Variants of a helical minibinder against SufE

The starting design was a 71-residue minibinder that laid its first and third helices against the Fe-S metabolism protein SufE, from the Bacteroidota/Chlorobiota group. All structures and effects on binding described here were computed, not measured, and may be mistaken.

Target sequence: MKPIEDIAAPFQMMEPDMRLELLLEYTEKLPPLPERYAEMRDAGMAMVHECQSPVFLMPEVEQNGDTAGEKTVHVHADVPESAPTARAFTAILHEAFDGATPAQVRQAPDDLLDRLGLSGLLGMQRTQGLAAIYRRLRNEVARQSTAGESTAGQETARSSDGTAEA

Starting binder: PSPAEILAMLARFHATFRELDAHLAENPELAAIPNDEDADPNAPGPVGRLNRIRRRYRQHVRALKPILLNQ

Computed backbone of the complex, before any changes:
């Protein structure tokens, strides 16, 4: 996890064309999808449909035993290597939010693409697709945080059933 | 371009980035030389090699730009 300010500062210091170089560097920084999600991805589940490229995004809010206030976000994603912009942005989201708390994800700025200087640089369709990745991450983290509070005793069984045939 | 062509373009960019990194590690004093589009590719020794690596790096970024912006 890295503060959004530290991620954004290099982008803000650069001219528009140099921001593309930073994006290219991020294309190698997305960790591989854990094996347990491979069948879900292959079945077309958890896709960000607003994107032209197939973006699989499965954030996980880890429930820590008796200390319900200390939840940890894990960013599980897969983006084809042939889709470098979506892959790079997803890697930025991983660097910012993997290991974060749900509160840190909720408090993150709504205008992240503007802070990275990408919304004026990319075309409208590309910008809308990236914004959808970010929005889906935040919404799913919020959903799992609330669901965990109300269904903590039942969550394990349903999660196992959903991925049992993997 | 096809997915395979995009992967090849990215591979060339990343290989050139690593080549630049290695050359600067071997020749740390070169880091002070500005990245200038007009730098002489035929300059002698390590400076010439730096200028040629930087030229290829710019070419790869330029080729990838349409993919990043609009594909």
């Amino acid at each position: 996890m890295k503060p959004i300010e530290d991620i954004a500062a290099p982008f803000q210091m650069m001219e528009p064309d140099m921001r593309l170089e930073l994006l290219l560097e991020y294309t190698e920084k997305l960790p591989p999808l854990p094996e347990r999600y491979a069948e879900m991805r292959d079945a077309g589940m958890a896709m960000v449909h607003e994107c032209q490229s197939p973006v699989f995004l499965m954030p996980e809010v880890e429930q820590n035993g008796d200390t319900a206030g200390e939840k940890t976000v894990h960013v599980h994603a897969d983006v084809p290597e042939s889709a470098p912009t979506a892959r790079a942005f997803t890697a930025i989201l991983h660097e910012a939010f993997d290991g974060a708390t749900p509160a840190q994800v909720r408090q993150a700025p709504d205008d992240l693409l503007d802070r990275l200087g990408l919304s004026g640089l990319l075309g409208m369709q590309r910008t809308q697709g990236l914004a959808a990745i970010y929005r889906r991450l935040r919404n799913e983290v919020a959903r799992q945080s609330t669901a965990g509070e109300s269904t903590a005793g039942q969550e394990t069984a349903r999660s196992s059933d959903g991925t049992a045939e993997a | 371009p096809s997915p395979a062509e995009i992967l090849a373009m990215l591979a060339r960019f990343h290989a050139t980035f690593r080549e630049l990194d290695a050359h600067l590690a071997e020749n740390p004093e070169l880091a002070a030389i500005p990245n200038d589009e007009d730098a002489d590719p035929n300059a002698p020794g390590p400076v010439g090699r730096l200028n040629r690596i930087r030229r290829r790096y710019r070419q790869h970024v330029r080729a990838l730009k349409p993919i990043l912006l609009n594909q």

Binder helix 3 covered a nonpolar patch around target L20, L24 and P84, using V61, L64, I67, L68 and L69, while its K65 paired with target D17. Helix 1 ran from target E81, S82 and P84 toward the acidic E25 and E28, where binder R18 formed a salt bridge with E28.

1. The first mutant was L69Y, at the end of helix 3, where leucine rested against target L20 and L121. The edit was expected to hurt. No reliable bound arrangement emerged, so it is only an inference that the long phenolic side chain fitted poorly between these leucines.

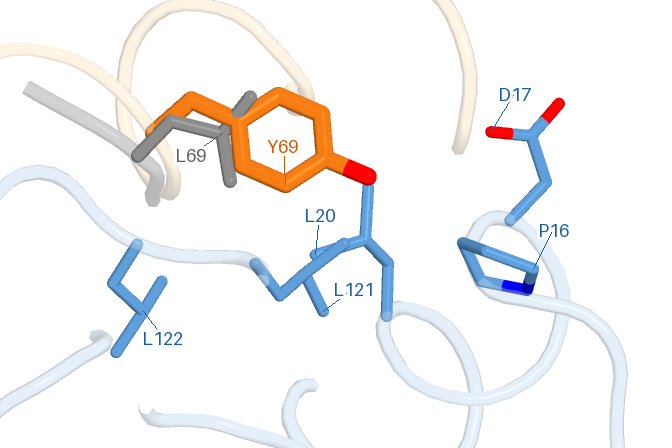
L69Y, with the old side chain in gray, the new one in orange, and target residues including L20, L121 and L122 in blue. The close-ups each come from a single predicted structure, whose polar contacts are dashed; the description keeps to bonds found in a majority of the models.

2. L69H put a smaller, polar ring in place of the same leucine beside target L20 and L121. This too was expected to hurt relative to the start. The binder's placement was uncertain, but histidine's nitrogens may have been poor partners for a greasy surface.

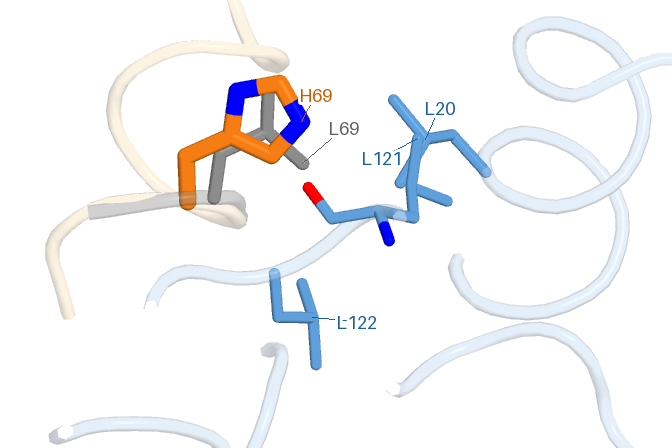
L69H beside target L20, L121 and L122.

3. L69F offered target L20 and L121 a wholly nonpolar ring instead of the leucine. Phenylalanine was expected to hurt as well, and gave no dependable pose. Polarity alone therefore could not explain the results here, and the flat, rigid ring was the likelier shared problem.

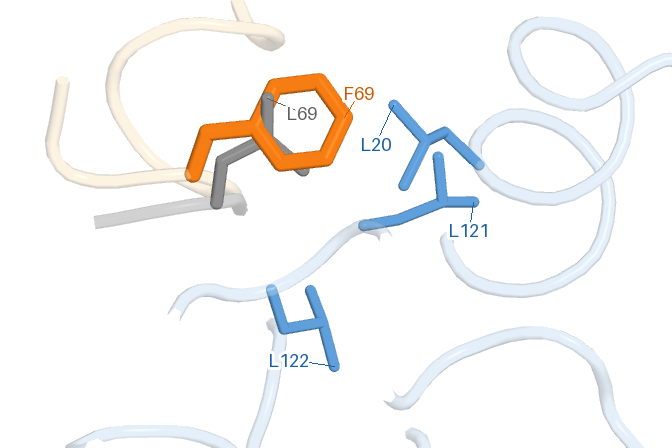
L69F with target L20, L121 and L122.

4. L68S shortened the helix 3 leucine that touched target L20, L24, P84 and T85 and made a backbone hydrogen bond to T85. It was expected to hurt badly, leaving the start as the running best. The complex could not be modelled with confidence, but a small hydroxyl side chain probably left this hydrophobic hollow unfilled.

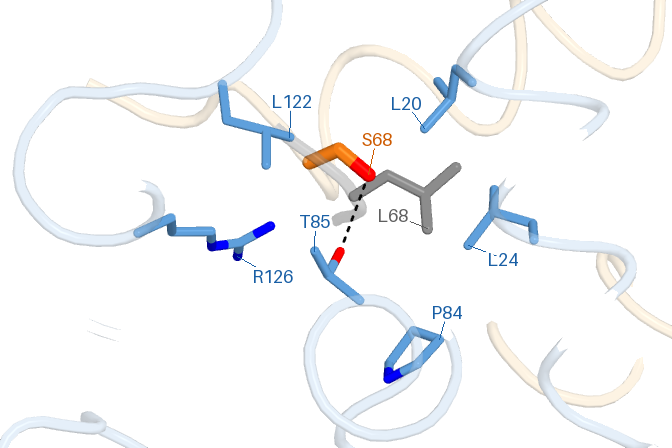
L68S among target L20, L24, P84 and T85.

5. On helix 1, F17K replaced a phenylalanine lying against target E25. The edit was expected to help greatly, and this mutant became the running best. Lysine also lay against E25, without a modelled salt bridge. A positive charge probably suited the acidic stretch of target E21, E25 and E28 much better than an aromatic ring had.

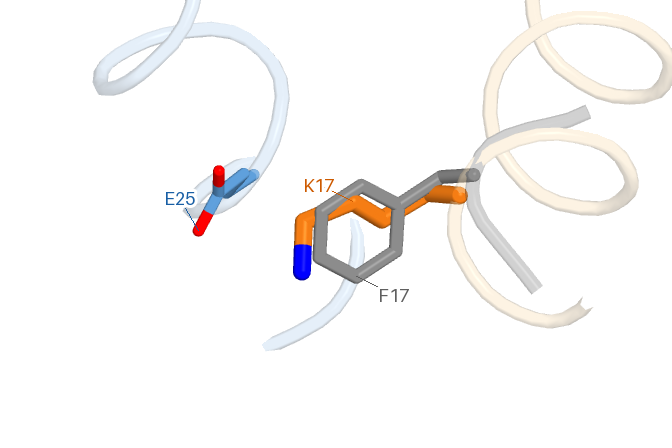
F17K next to target E25.

6. With K17 carried forward, L68Q put an amide where leucine had met target L20, L24, P84 and T85. Glutamine was expected to hurt severely. It kept contact with L20 and L24 and even hydrogen-bonded to the L20 backbone, but its packing with P84 and T85 disappeared, and binder L69 left target L121. The new bond apparently could not repay the cost of burying a polar group.

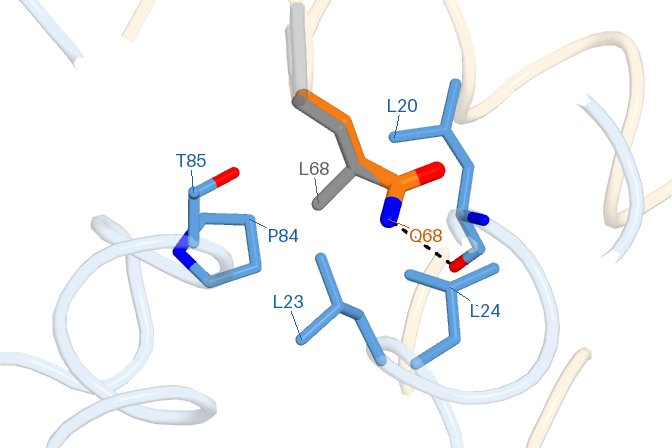
L68Q with target L20, L23, L24, P84 and T85.

7. N70Y altered the binder's tail, where asparagine made a backbone hydrogen bond to target R126. It was expected to make little difference and was not kept. The bond persisted, as one might anticipate for an interaction indifferent to the side chain, and binder V61 gained contact with target L24.

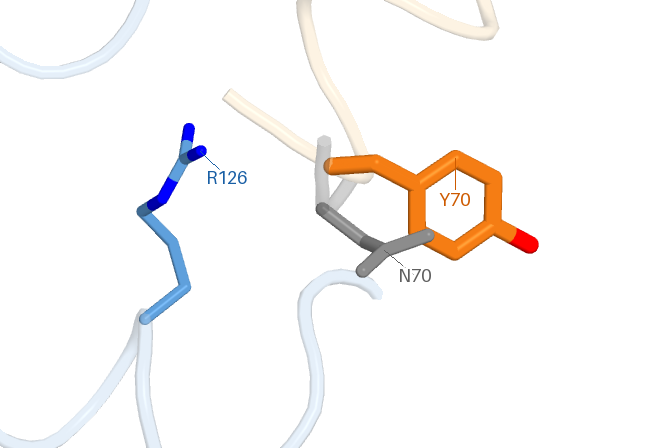
N70Y near target R126.

8. L64H changed a helix 3 leucine that leaned on target L24. This was expected to hurt a great deal. With no trustworthy pose to inspect, the simplest reading was that a polar ring spoiled a snug meeting of two leucines.

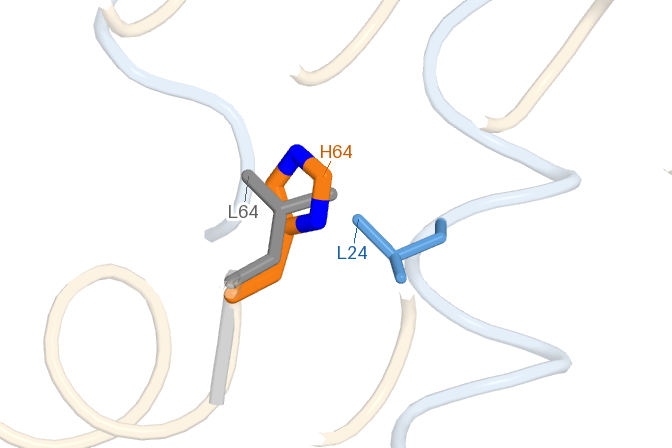
L64H opposite target L24.

9. Early in helix 1, L7M exchanged the leucine lying on target loop residues E81 and S82 for methionine. The expected effect was neutral, and the running best stood. Methionine touched the same pair, while binder V61 picked up target L24. This polar loop seemed to offer a flexible hydrophobic chain nothing extra.

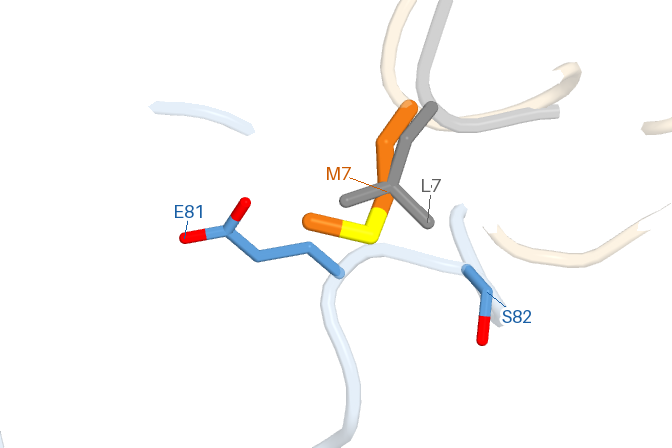
L7M beside target E81 and S82.

10. L7S cut that same leucine, against target E81 and S82, down to serine. It was expected neither to help nor to hurt, so L7 stayed. Serine only grazed the loop, while binder P3 reached target S82 and binder H14 reached target E25. Either packing at position 7 mattered little or these contacts compensated.

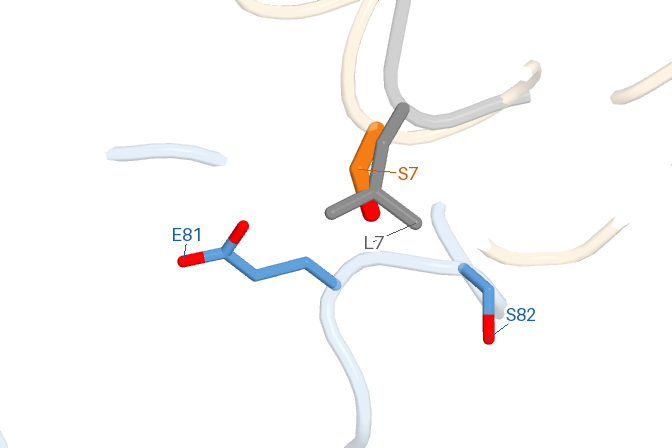
L7S beside target E81 and S82.

11. One turn along helix 1, L10W placed tryptophan where leucine sat on target P84. The edit was expected to hurt substantially, and no convincing complex was obtained. The indole may have been too bulky to let the helix settle against the proline.

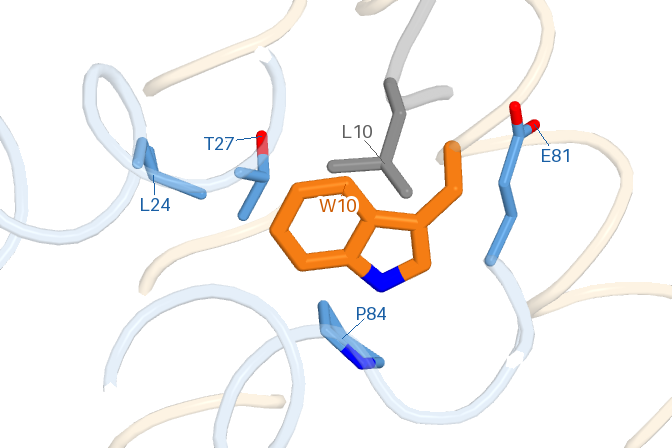
L10W with target L24, T27, E81 and P84.

12. L68M gave an unbranched side chain to the site where leucine touched target L20, L24, P84 and T85. Methionine was expected to help, and it joined K17 in the running best. It preserved those contacts and the backbone bond to T85, and also reached target L23. Elsewhere, binder H14 met target E25 and binder V61 met target L24. A pliable nonpolar chain plausibly adapted well to the hollow.

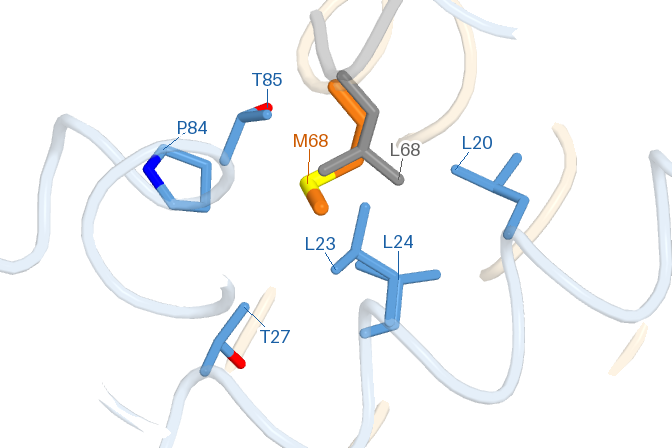
L68M among target L20, L23, L24, P84 and T85.

13. Y57L removed a helix 3 tyrosine that, in the running best, both lay against target E21 and hydrogen-bonded to it. The change was expected to help and was carried forward. Leucine kept the packing without the hydrogen bond, and binder F13 now reached E21 too. Perhaps the smaller residue let its neighbors sit closer, while the lost bond had been worth little in competition with water.

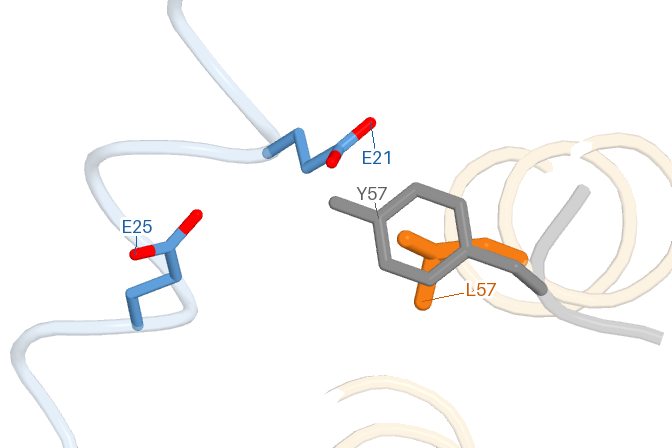
Y57L near target E21 and E25.

14. M68V put a short, branched residue in place of the methionine spanning target L20, L23, L24, P84 and T85. No appreciable change was expected, and methionine was retained. Valine gave up L23 and P84 but held L20, L24 and T85, including the backbone bond. Reaching L23 thus seemed inessential, and the contacts did not fully explain methionine's earlier advantage over leucine.

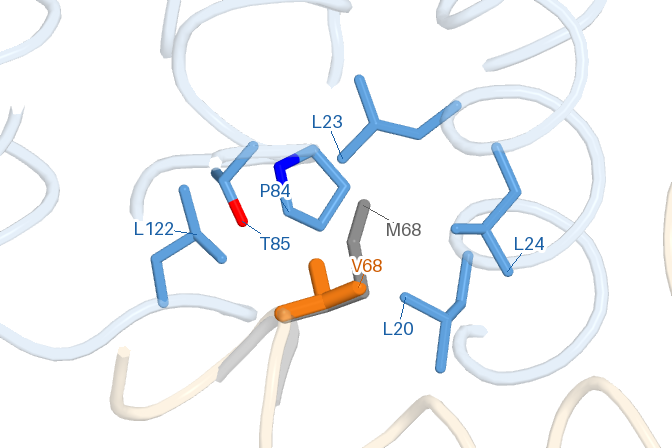
M68V with target L20, L23, L24, P84 and T85.

15. H14F replaced a helix 1 histidine that touched target E25 and E28 and hydrogen-bonded to T27 and E28. The swap was expected to be about even and was not adopted. Phenylalanine lay against target L24 and E28 without those bonds. The salt bridge from binder R18 also went, as did the contacts of binder F13 with target E25 and binder V61 with target L24. New nonpolar burial may have offset these losses.

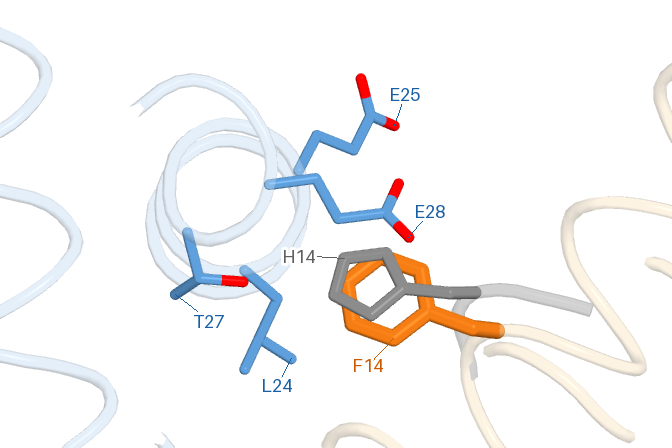
H14F with target L24, E25, T27 and E28.

16. K17R exchanged the lysine resting on target E25 for arginine. This was expected to leave binding much as it was, so lysine remained. Arginine formed salt bridges with target E21 and E25, which suggested that once a positive residue had replaced phenylalanine, exact pairing added little.

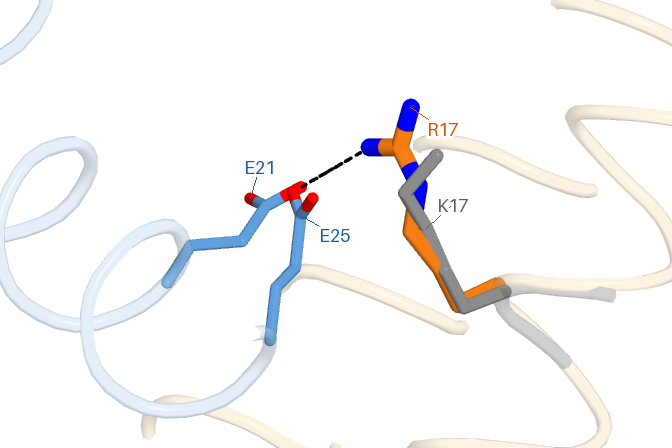
K17R beside target E21 and E25.

17. M68Y brought tyrosine to the site where methionine contacted target L20, L23, L24, P84 and T85. It was expected to hurt sharply. The ring touched all of these and target L122 besides, and binder I67 gained a backbone hydrogen bond to target R126, but the backbone bond to T85 was lost. Tyrosine probably overfilled the hollow and shifted the end of the helix.

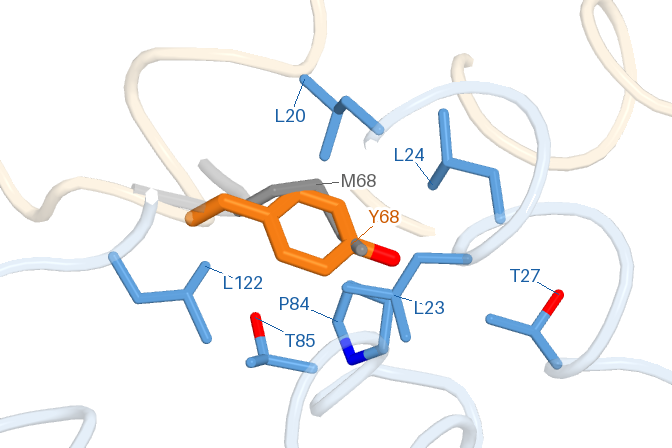
M68Y among target L20, L23, L24, P84, T85 and L122.

18. N35D added a negative charge in a binder loop, where asparagine only brushed target M18. The edit was expected to have essentially no effect and was left out. Aspartate came near the similarly charged target E21, but at this peripheral site water may have screened the repulsion.

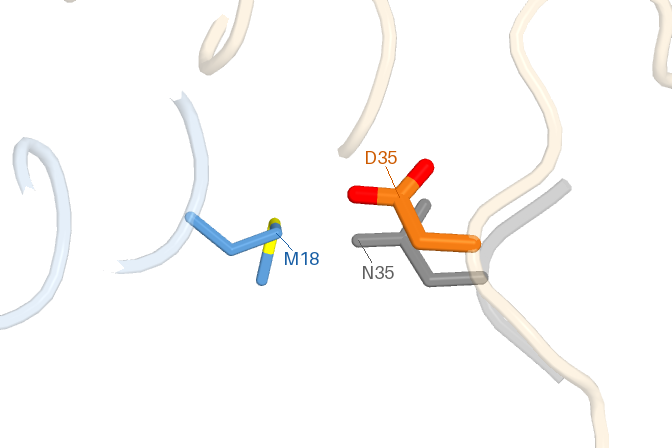
N35D near target M18.

The overall best was the mutant from paragraph 13, F17K + Y57L + L68M, whose edits together were expected to help greatly relative to the start. Its interface was predicted with confidence.

Final binder: PSPAEILAMLARFHATKRELDAHLAENPELAAIPNDEDADPNAPGPVGRLNRIRRRLRQHVRALKPIMLNQ

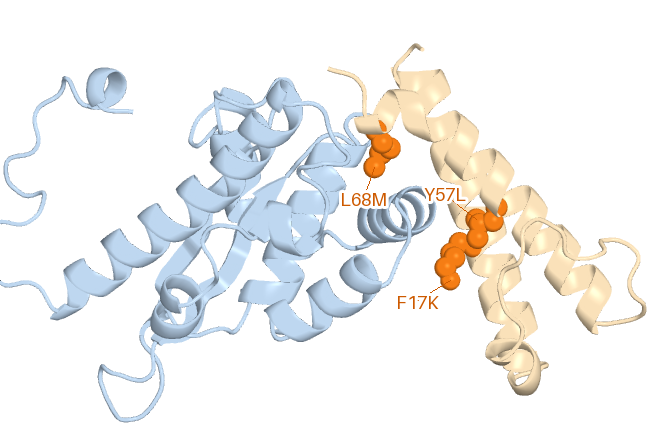
The final complex, with the target in pale blue, the binder in pale orange, and side chains that differ from the start as orange spheres.

The predictions favored a binder that covered target L20, L24, P84 and their neighbors with moderately sized, nonaromatic hydrophobic side chains. That meant leucine at binder positions 10, 64 and 69, and methionine or valine at 68 with its backbone bond to target T85 intact. They argued against serine, glutamine or tyrosine at 68, tryptophan at 10, histidine at 64 and rings at 69.

Facing the target's acidic E21 and E25, they favored lysine or arginine at binder position 17 and leucine over tyrosine at 57. Binder positions 7, 14, 35 and 70 tolerated the edits tried. Throughout, suitable size, polarity and charge were better guides to predicted binding than additional contacts or hydrogen bonds.